The starting design is a nanobody that sits against a VapC family toxin from a Chloroflexota bacterium.

Target: MKRVVLDATGLISWFGPGGGRNRLRTEYEQGLLTVVAHRQLTESVLATLAASGTWERDRLIRVASELDRLDFELHEPPIAEVAGWIARGLTADQARSAALASSMDLSLVTADPDVLSQAGTVAGSS

Starting nanobody: QVQLVESGGGLVRTGGSLRLSCAASGSIRGFHFFKWYRQAPGLQREWIATIFFPNLTFYASSVEGRFTGSRENEETVYLYLNNLEPEDTAVYYCEVVRYRTGESYWGQGTQVTVSS

The predicted pose of the binder on its target:
Amino acid sequence: MKRVVLDATGLISWFGPGGGRNRLRTEYEQGLLTVVAHRQLTESVLATLAASGTWERDRLIRVASELDRLDFELHEPPIAEVAGWIARGLTADQARSAALASSMDLSLVTADPDVLSQAGTVAGSS
Amino acid sequence: QVQLVESGGGLVRTGGSLRLSCAASGSIRGFHFFKWYRQAPGLQREWIATIFFPNLTFYASSVEGRFTGSRENEETVYLYLNNLEPEDTAVYYCEVVRYRTGESYWGQGTQVTVSS
């Protein structure tokens, strides 16, 4: 079973136009892929989406319901590694995701160039 | 510092189309995303679109289906306005937001006027 760590920028792409055709999401929904994540990933995604615009209440609740149904493999990364990534300038979400990827020897799927330069792999499709 | 310049506004007939541009001067390091707003005379500024990635844009329900955002590169985004109506008359503003810091910059706006 293929396993990857996904951060907030990587997961956000699942909720836009064409998100249902995202290659990583498709592999996950087909059971070909296990997504590994920190326990606050979905909250981080929801907060980012909510802050990105003025959303109608029903639309934001639908996104939250979709996030709540995700069946990701959840872990807490080692706090010392999280601190190391924060010191390098990553956000808490990014640092937790990078720490999981490094501590579990897994690839990190991210859309953030700063994270890519240090620890991650870009998500495959829109 | 980063400066944004919107362009492409103008006068157009009902049913017409325009392409707005937003270009940043200077370097924007790290992940950042662009937001479009508009402000009609006497009204509060309204969010209309957020462009996260070259192929990922979210829209307010008021413009979804008619407006399309796209990202040309790290410094330039477009907003395609289609099937314009007089209610779309506004000054259109662009904002860029740095994801890591929340720091943001605004443009001066570009006027769109839709006549019947």
């Amino acid at each position: 079973m293929k396993r990857v760590v996904l951060d907030a920028t990587g997961l956000i792409s699942w909720f836009g136009p064409g998100g249902g055709r995202n290659r990583l999401r498709t592999e996950y929904e087909q059971g070909l892929l296990t997504v590994v994540a920190h326990r606050q990933l979905t909250e981080s995604v929801l907060a980012t989406l909510a802050a990105s615009g003025t959303w109608e209440r029903d639309r934001l609740i639908r996104v939250a319901s979709e996030l709540d149904r995700l069946d990701f493999e959840l872990h807490e990364p080692p706090i010392a590694e999280v601190a190391g990534w924060i010191a390098r300038g990553l956000t808490a979400d990014q640092a937790r995701s990078a720490a999981l990827a490094s501590s579990m020897d897994l690839s990190l799927v991210t859309a953030d160039p700063d994270v890519l330069s240090q620890a991650g792999t870009v998500a495959g499709s829109s | 510092q980063v400066q944004l310049v919107e362009s492409g506004g103008g006068l157009v007939r009902t049913g017409g189309s325009l392409r707005l541009s937003c270009a940043a001067s200077g370097s924007i390091r790290g992940f950042h995303f662009f937001k479009w707003y508009r402000q009609a005379p006497g009204l509060q500024r309204e969010w209309i679109a957020t462009i996260f990635f070259p192929n990922l844009t979210f829209y307010a329900s008021s413009v979804e289906g008619r407006f399309t955002g796209s990202r040309e590169n790290e410094e330039t985004v477009y907003l395609y306005l289609n099937n314009l109506e007089p209610e779309d008359t506004a000054v259109y503003y662009c904002e860029v937001v740095r994801y890591r810091t929340g720091e943001s910059y605004w443009g001066q706006g570009t006027q769109v006027t839709v006549s019947s």

Residues are numbered sequentially along each chain, not by an antibody scheme. All structures and outcomes here are computed and remain experimentally untested.

The binder's CDR2 lays F52, L56 and F58 across two helical stretches of the target, around I12 and L49. Binder K35, W47 and T50 hydrogen-bond to the target backbone at A51 or S52, while binder F31, Y99 and R100 reach a patch formed by target T9, T91 and D112.

## Mutant 1

Is the L56T mutant predicted to bind more tightly than the starting design? Yes, it is. In CDR2, leucine lies against target I12, S13 and G16, whereas threonine touches only S13. A small polar side chain may suit that serine better, though the contacts alone do not explain the gain. This mutant becomes the working design.

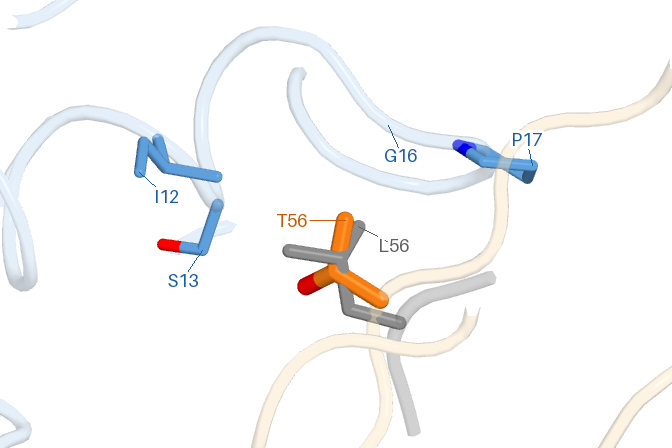
L56T beside target I12, S13 and G16, with the old side chain gray, the new one orange and target residues blue. Each close-up shows one of several predicted models, with close polar atoms joined by dashes; the text counts only contacts that most of the models share.

## Mutant 2

Is any binding penalty predicted from F52I? Yes, a large one. The binder's phenylalanine rests on target I12, T48 and S52, and with isoleucine no reliable complex emerges. A shorter, branched side chain probably cannot cover the same surface as the flat ring.

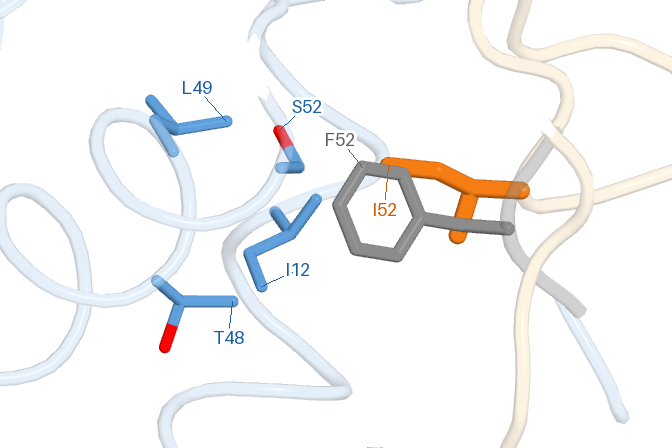
F52I with target I12, T48, L49 and S52.

## Mutant 3

Does R29K/K35H/R100T improve predicted binding? No, it binds far worse, with no convincing placement. Binder R29 only grazes target D114, but K35 leans on target S52, and R100 hydrogen-bonds to the backbone of target G89. Shortening those last two may put their partners out of reach, although no single mutation can be blamed.

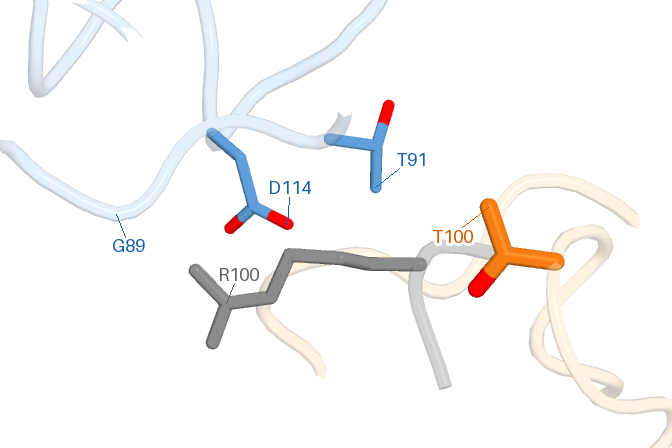
R100T near target G89, T91 and D114.

## Mutant 4

Should F52I/F58T/Y99F bind more tightly than the working design? No; predicted binding is much weaker, and the pose becomes uncertain. F52I is damaging enough alone. F58T also removes a ring from target F15, G16, L49 and W55, and Y99F alters a side chain touching target T9, T48 and T91, but their separate effects are hidden.

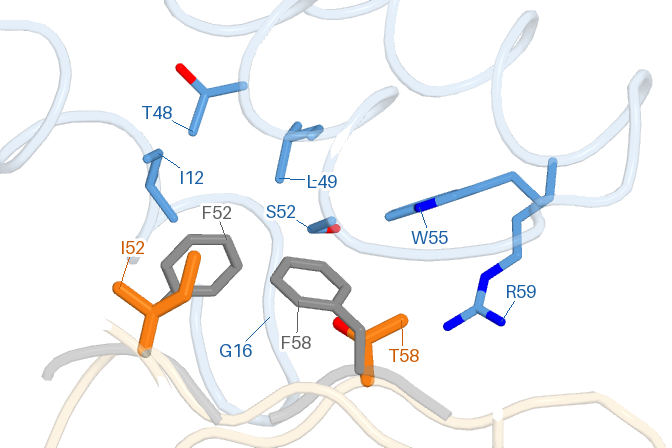
F58T and F52I overlaid on the working design's pose, with target I12, L49, S52 and W55.

## Mutant 5

Does T56L/T57V/Y99L carry a predicted penalty? Yes, a heavy one, and the binder finds no dependable position. Binder T57 only brushes target P17, while Y99 lies on target T9, T48 and T91. Since the starting design docks with L56, the other mutations or the combination probably contribute.

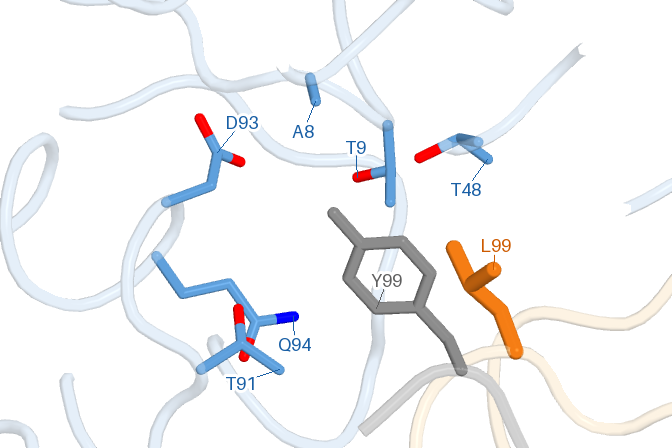
Y99L among target T9, T48, T91 and Q94.

## Mutant 6

Does F52Q/T56L/Y99N help the binder in the prediction? No, it binds much worse and has no trustworthy pose. Two aromatic contacts become polar amides, and position 56 reverts to leucine. Glutamine seems a poor partner for the target's hydrophobic I12, but its effect is not isolated.

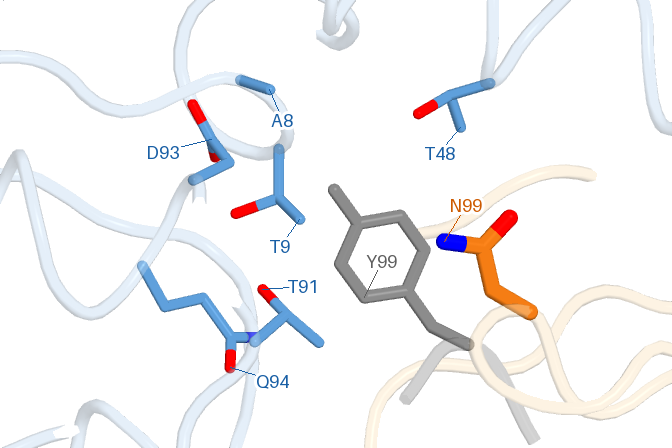
Y99N among target T9, T48, T91 and Q94.

## Mutant 7

Is tighter binding expected from F58L? No; it is predicted to be far weaker, with the docking left unresolved. The binder's ring spans target F15, G16, L49 and W55. Leucine is also hydrophobic, so the loss suggests that size and aromatic shape matter here.

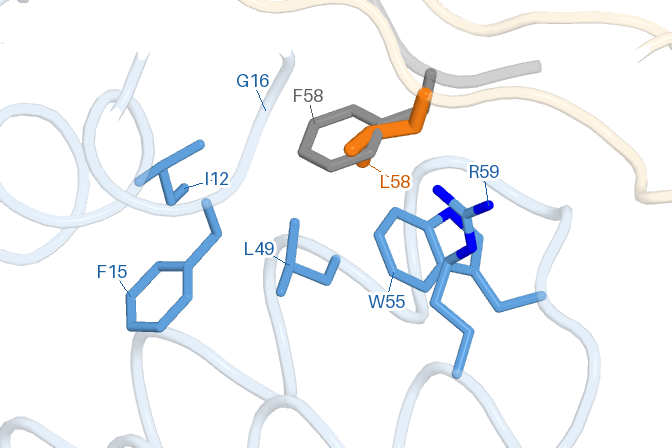
F58L facing target F15, G16, L49 and W55.

## Mutant 8

Is there a predicted cost to F58I? Yes, a steep one, again without a credible complex. Isoleucine branches closer to the backbone than leucine, but it apparently does no better at replacing the ring between target F15, L49 and W55.

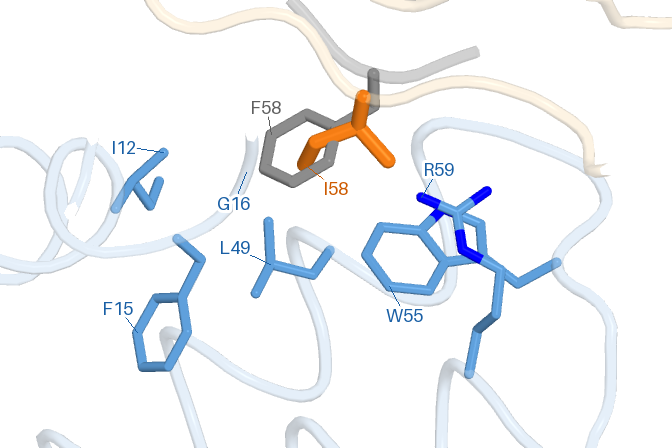
F58I facing target F15, G16, L49 and W55.

## Mutant 9

Does R29S make the modelled binding better? No, it stays about the same. This CDR1 arginine only skims target D114, and serine makes no lasting contact, so there seems little to lose. The working design keeps R29.

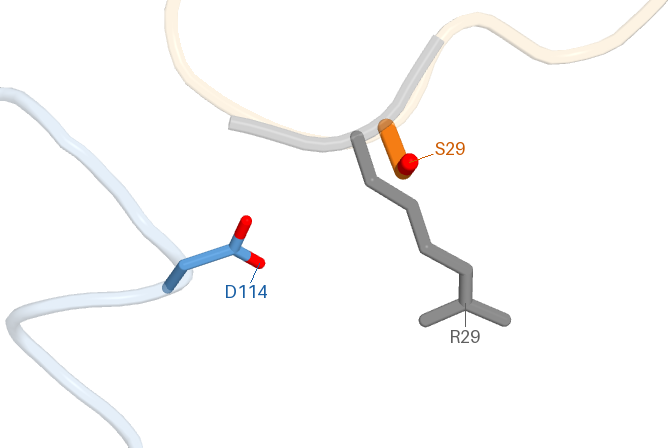
R29S with target D114.

## Mutant 10

Is the T50D mutant expected to bind more tightly? No; predicted binding is far weaker, and no clear pose remains. The binder's threonine presses against target S52 and hydrogen-bonds to its backbone. Aspartate cannot donate a hydrogen bond as the hydroxyl can, and it probably buries an unpaired charge.

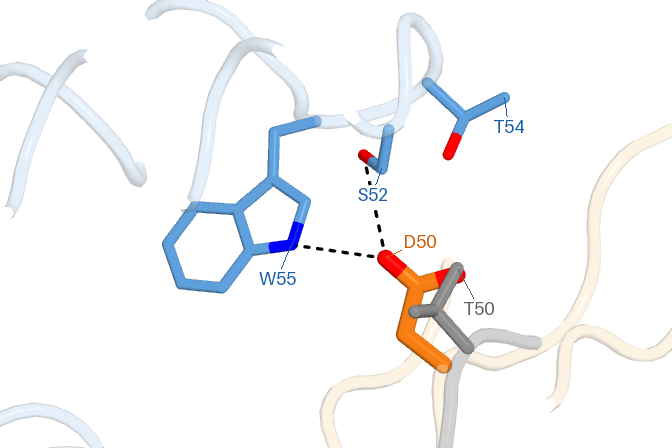
T50D beside target S52, T54 and W55.

## Mutant 11

Is a penalty predicted for H32R/Y99F/R100N? Yes, binding is weaker. Binder R32 forms salt bridges with target D112 and D114, where histidine has no steady partner, and N100 preserves the contacts with target G89 and T91. However, F99 keeps only target T91, and binder F31 loses target T9, A111 and its backbone hydrogen bond to D112. The salt bridges apparently fail to offset these losses.

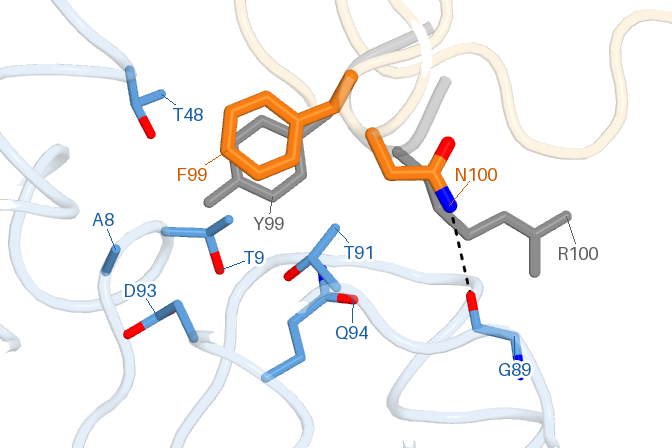
Y99F and R100N near target T9, T48, G89 and T91.

## Mutant 12

Does F31Y/Y99I/R100N improve computed binding? Yes, it goes up. Binder Y31 stays on target T9 and D112 but gives up I12, A111 and the backbone hydrogen bond. Binder I99 retains only target T48, and N100 only target T91, while framework W47 gains target W55. These mostly sparser contacts do not explain the improvement, and no mutation can take sole credit. All three enter the working design.

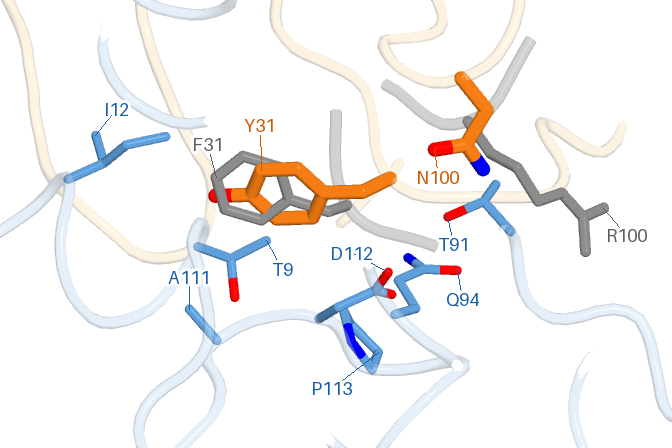
F31Y and R100N near target T9, T91, A111 and D112.

## Mutant 13

Is the K35R mutant predicted to bind more tightly than the working design? Yes, it is. Lysine hydrogen-bonds to the backbone of target A51, and arginine reaches that of S52 as well. Its broad guanidinium group likely suits the carbonyls exposed at this helix end. Binder G30 loses a backbone hydrogen bond to target D114, and W47 leaves target W55, yet the balance is favorable and R35 is carried forward.

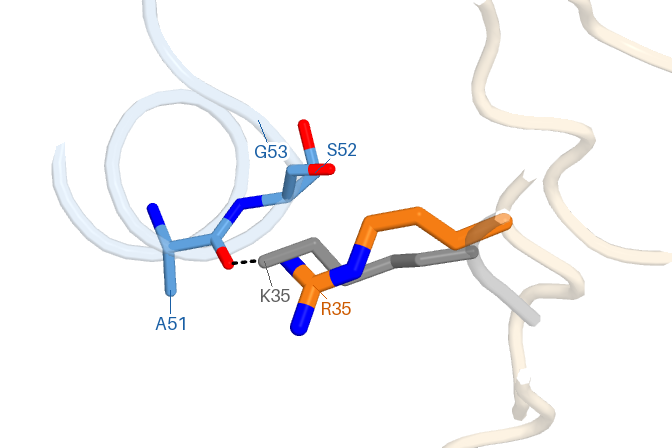
K35R beside target A51, S52 and G53.

## Mutant 14

Any predicted penalty from N100D? Yes, binding weakens. Both side chains touch target T91, but aspartate may be repelled by the target's nearby D112 and D114. Binder R35 also loses its hydrogen bond to target S52, and new contacts from binder W47 to target W55 and binder E74 to target P113 evidently do not compensate.

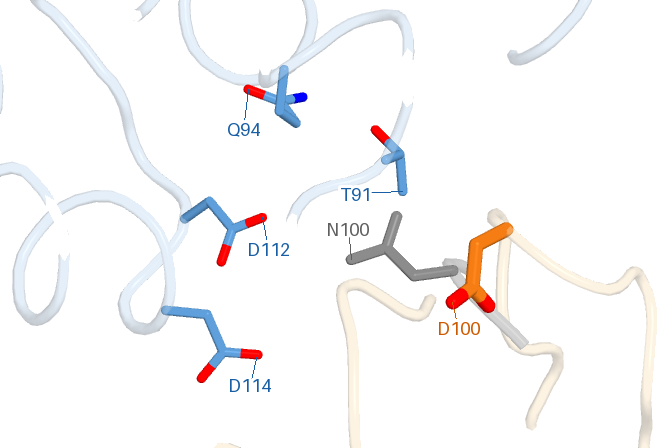
N100D near target T91, Q94, D112 and D114.

## Mutant 15

Does T50S/F52S/Y59F make the binder a better predicted partner? No, it binds far worse and cannot be placed reliably. T50S keeps a hydroxyl, and binder Y59 bonds to target R59 through its backbone, which phenylalanine shares. F52S, which strips the ring from target I12, T48, L49 and S52, is the likeliest cause, though it is not tested alone.

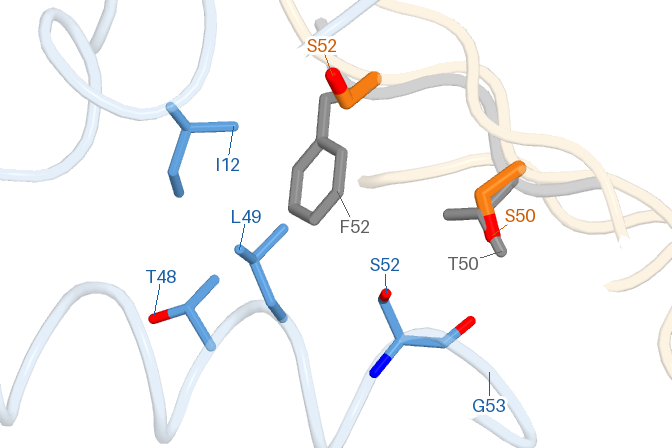
T50S and F52S overlaid on the working design's pose, with target I12, T48, L49 and S52.

## Mutant 16

Should F33E/R35L/F58I bind more tightly than the working design? No; predicted binding is much weaker, with no settled pose. F33E swaps a ring touching target S52 for a charge, and R35L removes the side chain's hydrogen bonds to target A51 and S52. F58I is already costly alone, so the shares of the other two are unknown.

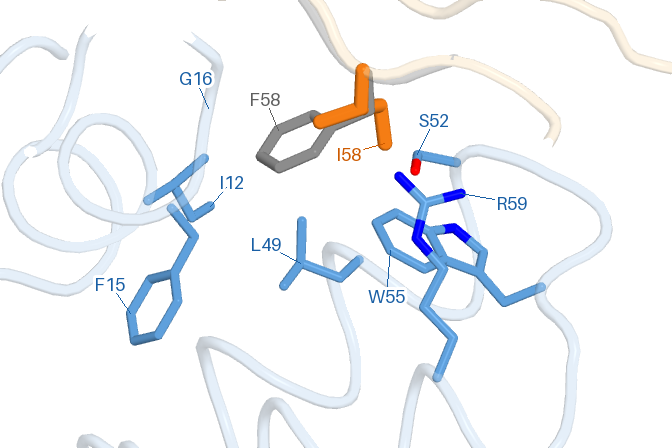
F58I overlaid on the working design's pose, with target F15, G16, L49 and W55.

## What the target wants

The best design is mutant 13, which carries F31Y/K35R/L56T/Y99I/R100N. It is predicted to bind far better than the start, through a confidently modelled interface.

Final nanobody: QVQLVESGGGLVRTGGSLRLSCAASGSIRGYHFFRWYRQAPGLQREWIATIFFPNTTFYASSVEGRFTGSRENEETVYLYLNNLEPEDTAVYYCEVVRINTGESYWGQGTQVTVSS

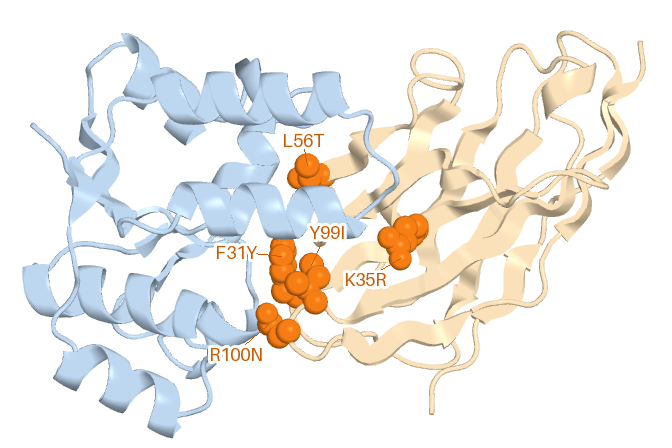
The final complex, with the target pale blue, the binder pale orange and the mutated side chains as orange spheres.

The predictions favor phenylalanine at binder positions 52 and 58, covering the target surface formed by I12, F15, T48, L49 and W55. They also favor hydrogen-bond donors facing the target backbone at A51 and S52, with threonine at binder position 50 and arginine ahead of lysine at 35.

Around that core, threonine does better than leucine at binder position 56, and binder Y31, I99 and N100 are favored as a set, while position 29 accepts arginine or serine. The predictions argue against smaller, non-aromatic side chains at binder positions 52 and 58, and against aspartate at 50 or 100. Extra contacts, even salt bridges, do not by themselves ensure better predicted binding.